# Reshaping an antibody interface on a ferredoxin subunit

The target is a non-heme iron oxygenase ferredoxin subunit from unclassified Nitrososphaerota, possibly just one domain of it: MRGVAEWTRACGTGEAAEGSPTAVTCAGRRMVILREGDRVYAADAACTHADADLSGGFVAPGAGPGGEPGIRCPLHLSVFELGRGVPLNPPAERPVAVYPAKIDGDSVYVEA

The starting binder was an antibody Fv, with a heavy chain (HC) and a light chain (LC): VH: EVKLLESGGGLVQPGGSQKLSCAASGFTFRKYFMSWVRQAPGKGLEWIGEISPYYGYTNYTPSLKDKFIISRDNAKNTLYLQMSKVRSEDTALYYCARLPIADEGYWGQGTTLTVSS VL: DIVMTQAAFSNPVTLGTSASISCRSSKSSLGEGYPGLLYWYLQKPGQSPQLLIYQLSKRASGVPDRFSSSGSGTDFTLRISRVEAEDVGVYYCAQLSQNLITFGGGTKLEIK

Structure prediction before any mutation:
């Protein structure tokens, strides 16, 4: 039931390595966490084209319109910018879901 | 049919600047990452970098990033490579390419830049 | 920094026999659960490069089944069964890693 979004602990801050996506299960959903310094981004783990695991993908810094990072899917190489989850190139055509995320103390929280 | 046609090569003096173009057709250009790759005479392929389809995010081979600027004009279906402070080592055949695509790769015929004395 | 190493020349082969071309990466491209992002290209004399193999072992469209590729860790091999005269050219391996494409130095296939 998702009537009210709640902040759920996704991982420790030290578990979210910079420069690579981190796989987590948060609020019963497979997600990826991407950390850039004090900023953190969260998205569904499944690429919308062929369900490849985005935690195996490659970071594309500054890919999004507001300077947000992206993740290049490791299977067919679509890049998803993590501001709105929009794919920048085919074959993916639909966005991945993105979630508000924050660092609070030594933990990463996601609002799902 | 995907077509990529490079132009703007030729003879350039050392220390000069040059801008290469690549005209694209046969696909929806604004939806694809585009790359530049060069090949010096008798040498192998060297990936220079890429540019994203929408927001102009660029990514370069680290040793080359201060020499090249990749840009695009989606209204004209054209990819550009701006070079500055060229040296004899920049003499090469410059390819426009749509890379990497999982089961496809498209390359132009290349345009030759020659840096003279 | 990733370096892809190839010998500059293959052993010369007789038409109709098999050839092997080796490529070694300074960093493994294989991730868990996904094929390596390793590619093979052929550049025939006077032509632009053409894609032969993607994702370590998959043949690109129109590439005959006498081309195959395998490998693990950092060592990769392209095999050409029943070599034909049209197979002459320079073979490049390439790796997509850390969002960068790195080509090997190329291996020239020679016919006896």
């Amino acid at each position: 039931m998702r009537g009210v979004a709640e902040w759920t602990r996704a991982c420790g801050t030290g578990e979210a390595a910079e420069g690579s996506p981190t796989a987590v299960t948060c609020a019963g959903r497979r997600m990826v966490i991407l950390r850039e310094g004090d900023r953190v981004y969260a998205a569904d783990a499944a690429c919308t084209h062929a369900d490849a695991d985005l935690s195996g993908g490659f970071v594309a810094p500054g890919a999004g319109p507001g300077g947000e990072p992206g993740i290049r899917c490791p299977l067919h190489l679509s890049v998803f910018e993590l501001g709105r989850g929009v794919p920048l190139n085919p074959p993916a055509e639909r966005p991945v879901a993105v979630y508000p995320a924050k660092i609070d103390g030594d933990s990463v929280y996601v609002e799902a | 049919e995907v077509k990529l046609l490079e132009s703007g090569g030729g003879l350039v003096q050392p220390g000069g600047s040059q801008k290469l173009s690549c005209a694209a057709s046969g696909f929806t250009f604004r939806k694809y990452f585009m790359s530049w790759v060069r090949q010096a005479p008798g040498k192998g392929l060297e990936w220079i970098g890429e540019i994203s389809p929408y927001y102009g995010y660029t990514n370069y081979t680290p040793s080359l990033k201060d020499k090249f600027i990749i840009s695009r004009d989606n209204a004209k279906n054209t990819l550009y490579l701006q070079m500055s402070k060229v040296r004899s080592e920049d003499t090469a055949l410059y390819y426009c390419a749509r890379l990497p695509i999982a089961d496809e790769g498209y390359w132009g015929q290349g345009t030759t830049l020659t840096v003279s004395s | 920094d990733i370096v892809m190493t190839q010998a500059a020349f293959s052993n010369p082969v007789t038409l109709g026999t098999s050839a092997s071309i080796s490529c070694r990466s300074s960093k493994s491209s294989l991730g868990e659960g996904y094929p390596g992002l390793l590619y093979w290209y052929l550049q025939k004399p006077g032509q632009s490069p053409q894609l032969l193999i993607y994702q370590l072992s998959k043949r690109a469209s129109g590439v005959p089944d006498r081309f195959s590729s395998s490998g693990s860790g950092t060592d990769f091999t392209l095999r050409i069964s029943r070599v034909e005269a049209e197979d002459v050219g320079v073979y490049y391996c390439a790796q997509l890693s850390q969002n960068l494409i790195t080509f090997g130095g190329g291996t020239k296939l020679e016919i006896k």

Residues are numbered sequentially along each chain, not by an antibody scheme. All structures and binding effects here were computed, and none was measured.

The site combined strand residues, including target F58, R72, L77 and V79, with surrounding loops rich in proline and glycine. The HC lay against target A60 to P65 and L88 to P90, and HC E50 formed a salt bridge with target R72. The LC covered target F58 and L77 and hydrogen-bonded to R72 and the backbone of D53, V59 and L75. Each trial was built on the current lead, initially this starting design, and compared with it.

## Trial 1: HC F33D + HC A102T

HC F33 rested on target V79 and N89, while HC A102 only grazed target H76. Together the changes were predicted to destabilize the complex severely, and were dropped. The variant had no reliable pose to inspect. Burying a charged aspartate against valine could be costly, though the threonine may have contributed.

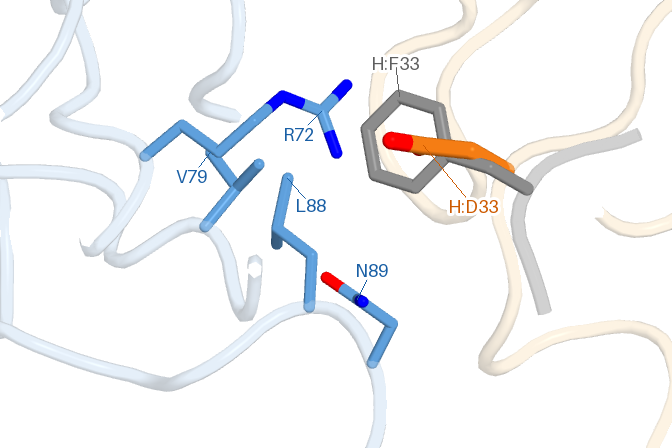
HC F33D laid onto the earlier design's pose near target R72, V79, L88 and N89, with the old side chain gray, the new one orange and target residues blue. These views use one predicted model apiece and draw its polar contacts as dashes; the text follows the consensus of the predictions, so the two can differ.

## Trial 2: HC Y55Q + LC Y34W

HC Y55 lay against target G64, P65 and L88. LC Y34 contacted target A52, D53 and P74 and hydrogen-bonded to the D53 backbone. Computed binding went down sharply, and the lead stayed. With the pose uncertain, one can only suspect that tryptophan, bulkier and lacking the hydroxyl, fitted the tyrosine's niche poorly.

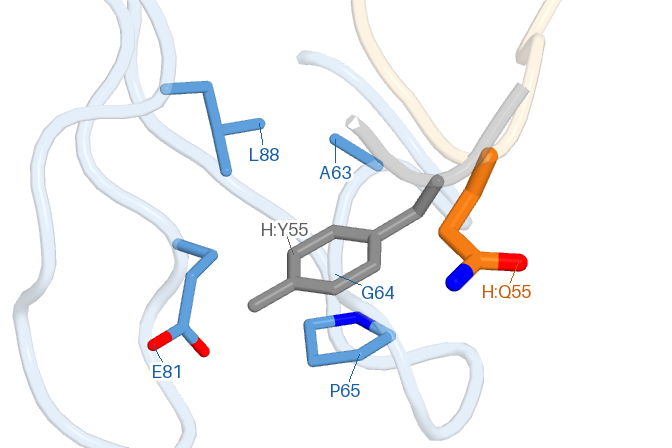
HC Y55Q beside target A63, G64, P65, E81 and L88.

## Trial 3: HC Y57N + LC L37F + LC Y39R

HC Y57 covered target A60 to A63, LC L37 sat on target F58 and L77, and LC Y39 brushed target L77. The variant was predicted to bind more weakly and was set aside. No dependable pose emerged. Losing a ring against the loop, or bringing bulk and charge to a nonpolar patch, might each explain it.

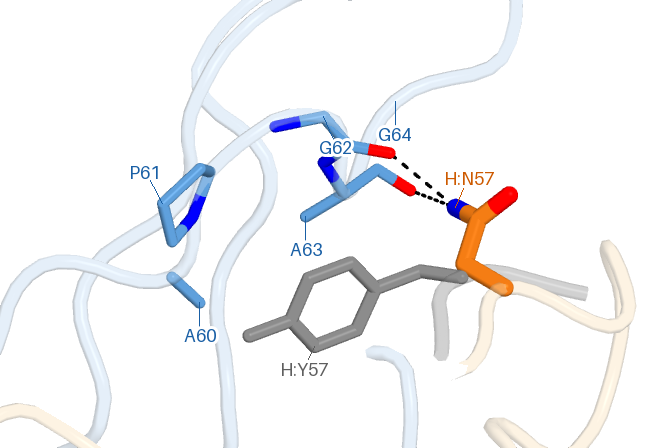
HC Y57N along target A60 to G64.

## Trial 4: HC Y55I + HC Y57G

These two tyrosines shared the target loop from A60 to P65, with HC Y55 also reaching target L88. The modelled interface deteriorated greatly, so neither change was kept. The binder could not be placed with confidence. Glycine at HC 57 probably left the loop without a surface to lean on, although that change was not tested alone.

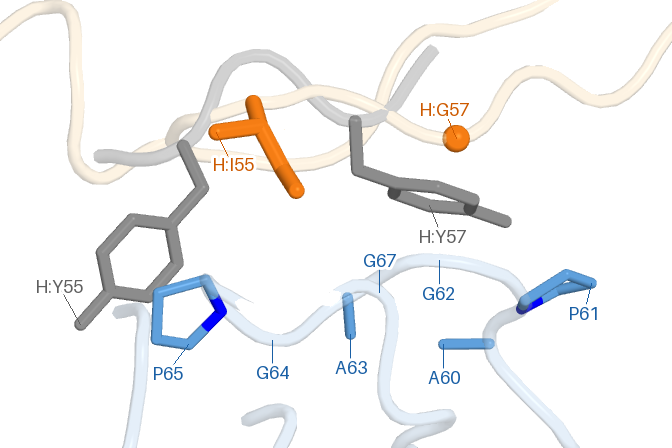
HC Y55I + HC Y57G beside target A60 to P65 and G67.

## Trial 5: HC F33L + HC Y55H + LC L37F

The original residues touched separate patches: HC F33 met target V79 and N89, HC Y55 met target G64, P65 and L88, and LC L37 met target F58 and L77. This combination was predicted to impair binding and was discarded. Again the pose was unresolved. LC L37F had now appeared in two setbacks, but always with other changes.

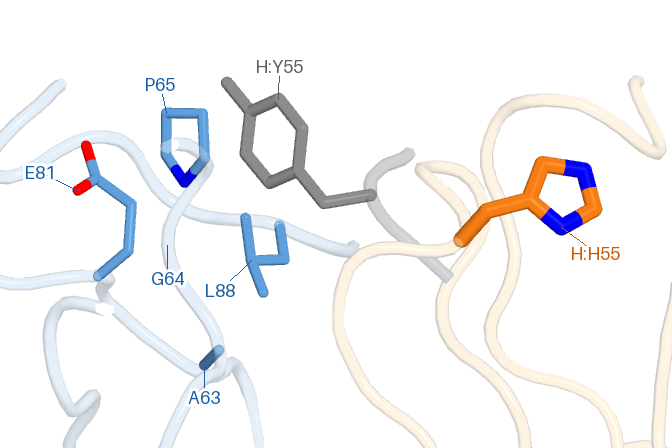
HC Y55H laid onto the earlier design's pose near target A63, G64, P65, E81 and L88.

## Trial 6: HC A102P

HC A102, in CDR-H3, made only glancing contact with target H76. Proline was predicted to stabilize the complex greatly, and this variant became the current lead.

HC P102 packed against target H76, and LC L96 gained contact with target F58. Proline's ring offers more nonpolar surface than alanine and restricts the backbone, so it plausibly both filled a gap and steadied the loop. As the only change, it earned the credit.

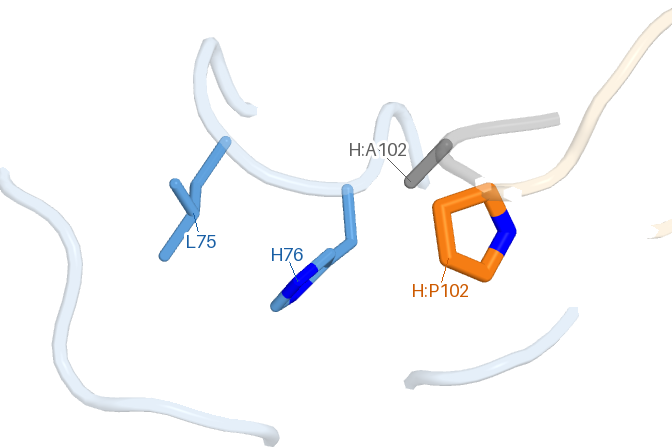
HC A102P next to target L75 and H76.

## Trial 7: HC I101Q + LC E32G + LC Q55W

HC I101 skimmed target H76 and N89, LC E32 had no consistent target contact, and LC Q55 hydrogen-bonded to the target L75 backbone. Computed binding went up, and all three changes entered the lead.

LC W55 kept the hydrogen bond and added packing on target L75 and H76. HC Q101 lightly touched target L77, LC G32 grazed target G56, and HC P102 gained contact with target L77. Tryptophan can donate a hydrogen bond while covering a broad surface, but its share of the gain could not be separated.

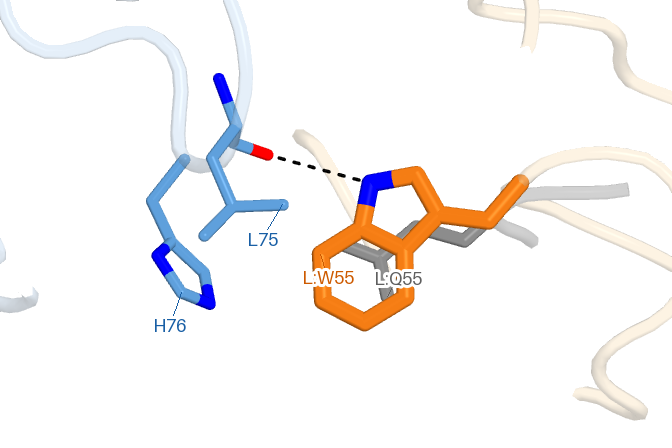
LC Q55W next to target L75 and H76.

## Trial 8: HC P100H + LC W55Q

In the current lead, HC P100 packed on target R72, while LC W55 bonded to the target L75 backbone and covered L75 and H76. The pair was predicted to destabilize the complex and was not adopted.

HC H100 made only faint contact with target R72, L77 and N89. LC Q55 retained the hydrogen bond without the packing. Histidine may have fitted less snugly than proline, or loosened CDR-H3, though this trial alone could not apportion the loss.

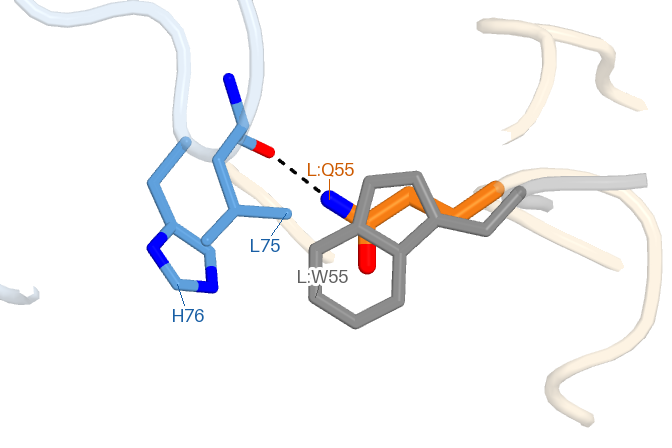
LC W55Q beside target L75 and H76.

## Trial 9: LC Y34F + LC L96Y

LC Y34 packed on target A52, D53 and P74 and bonded to the D53 backbone. LC L96 lay on target F58 and L77. The variant was predicted to bind far more weakly, leaving the lead unchanged.

LC F34 preserved the packing but lost the hydrogen bond. LC Y96 kept the leucine's contacts and added packing and a hydrogen bond to target R72, while target L77 traded HC P102 for HC P100. The missing hydroxyl is a likely cost, though the larger residue at LC 96 may also have displaced its neighbors.

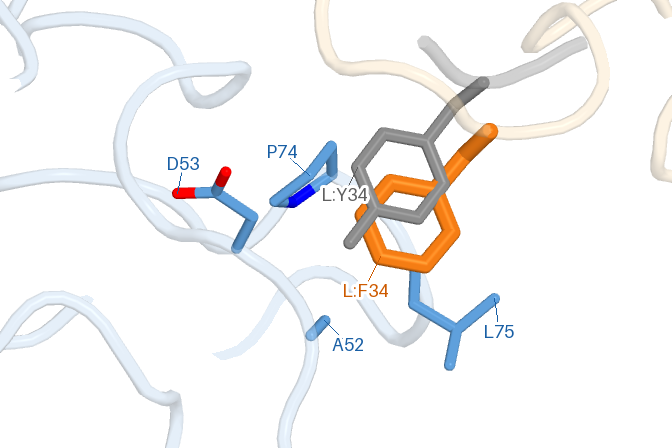
LC Y34F among target A52, D53, P74 and L75.

## Trial 10: HC E50D + LC L37K + LC S97F

HC E50 held the salt bridge to target R72, LC L37 contacted target F58 and L77, and LC S97 brushed target F58. The modelled interface deteriorated badly, and the changes were rejected.

Neither HC D50 nor LC F97 held a steady target contact. LC K37 bonded to the target P74 backbone and stayed on L77 but left F58. Among other shifts, LC W55 lost its hydrogen bond and HC P100 left target R72. Aspartate was probably too short for the salt bridge, and lysine a poor cover for the nonpolar patch.

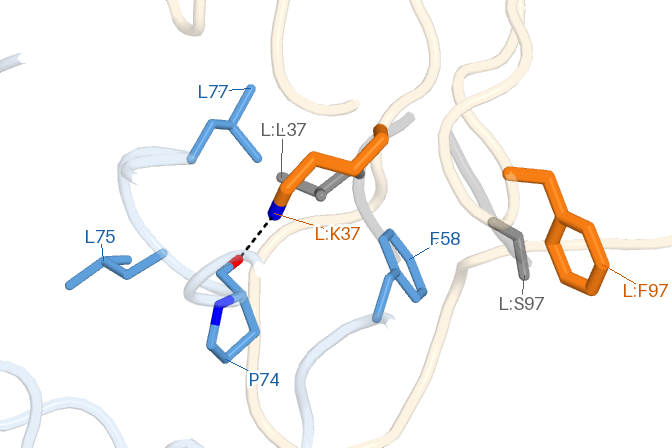
LC L37K + LC S97F near target F58, P74, L75 and L77.

## Trial 11: HC P53F + LC Y39N

HC P53 sat against target L88, and LC Y39 just reached target L77. Computed binding went down, so the lead stood.

Neither replacement touched the target consistently. HC Y57 shifted from target P61 toward G62 and L88, and HC Y55 reached target E81. Removing the proline may have reshaped CDR-H2, leaving the larger ring with nothing to rest on.

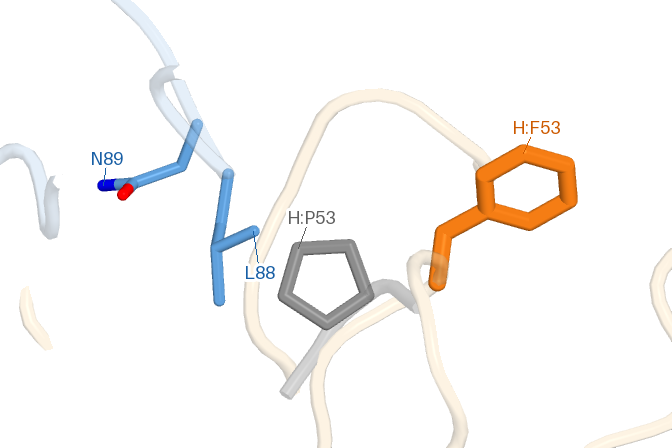
HC P53F near target L88 and N89.

## Trial 12: HC Y32F + HC Y57F

HC Y32 packed on target P90, and HC Y57 on target A60, P61 and A63. Removing both hydroxyls was predicted to impair binding severely, and the tyrosines stayed.

Both rings kept their contacts, and HC F57 added target G62, although LC L96 lost target F58. These contacts do not explain so large a drop.

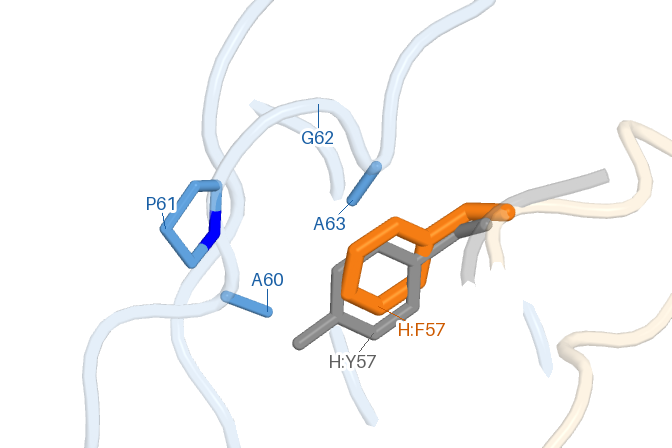
HC Y57F along target A60 to A63.

## Trial 13: HC F33V + LC Q98R

HC F33 lay on target V79 and N89, and LC Q98 lightly touched target F58. The result was a steep fall in computed binding, and the variant was abandoned. It yielded no trustworthy pose. As with aspartate and leucine at HC 33, losing the aromatic ring may have mattered, but each came with other changes.

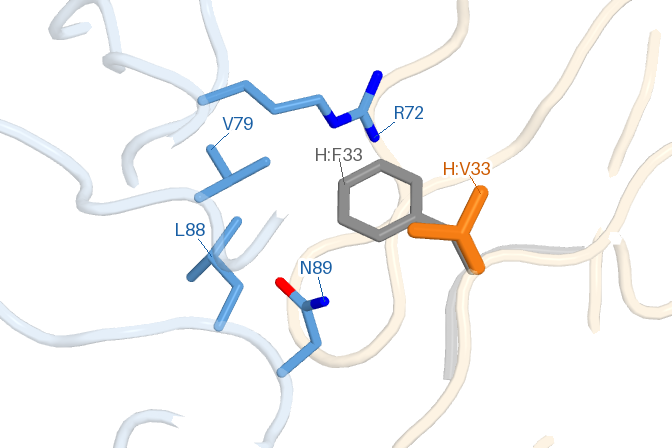
HC F33V laid onto the earlier design's pose near target R72, V79, L88 and N89.

## Trial 14: HC Y55G + LC W55Q

HC Y55 rested on target P65 and L88. LC W55 covered target L75 and H76 and bonded to the L75 backbone. The variant was predicted to bind more tightly and became the current lead.

HC G55 had no steady target contact, but HC S52 gained target A63, HC Y54 gained target P65, and HC F33 gained target R72. LC Q55 kept the hydrogen bond, while HC P102 and LC L96 lost target L77. Glycine may have let CDR-H2 settle closer, which glutamine, isoleucine and histidine might not allow. LC W55Q had now accompanied both a loss and a gain, suggesting that tryptophan was dispensable and that HC P100H hurt in trial 8.

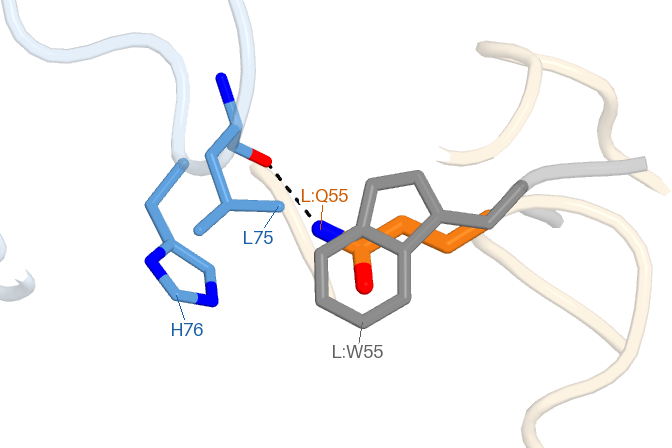
LC W55Q against target L75 and H76.

## The final design

The trial 14 variant was the best overall: VH: EVKLLESGGGLVQPGGSQKLSCAASGFTFRKYFMSWVRQAPGKGLEWIGEISPYGGYTNYTPSLKDKFIISRDNAKNTLYLQMSKVRSEDTALYYCARLPQPDEGYWGQGTTLTVSS VL: DIVMTQAAFSNPVTLGTSASISCRSSKSSLGGGYPGLLYWYLQKPGQSPQLLIYQLSKRASGVPDRFSSSGSGTDFTLRISRVEAEDVGVYYCAQLSQNLITFGGGTKLEIK

It carried HC Y55G + HC I101Q + HC A102P + LC E32G and was predicted to bind far more tightly than the start. In its confidently modelled interface, HC Q101 hydrogen-bonded to target N89 and the P90 backbone, and HC P102 packed on target H76 and P91.

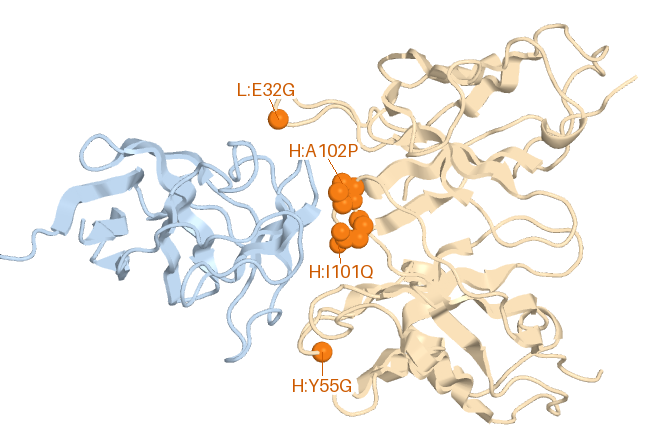
The final complex, with the target pale blue, the binder pale orange and side chains that differ from the start as orange spheres.

## What this target wants from a binder

The predictions most clearly favor proline at HC 102, against target H76. Evidence elsewhere came from combined changes or retained contacts. It favors aromatic rings on the target's loops and nearby strands: HC F33 on R72, V79 and N89, HC Y57 on A60, P61 and A63, HC Y32 on P90, and LC Y34 by D53 and P74. Leucines at LC 37 and 96 suit the nonpolar patch around target F58, prolines suit HC 53 and 100, and glycine appears to suit HC 55.

The favored polar anchors are a full-length glutamate at HC 50 for target R72, and hydrogen bonds from LC Y34, LC Q55, LC N99 and HC Q101 to the target backbone. The predictions argue against shortening the salt bridge, stripping hydroxyls from interface tyrosines, shrinking HC F33, or putting charge or extra bulk near target F58 and L77.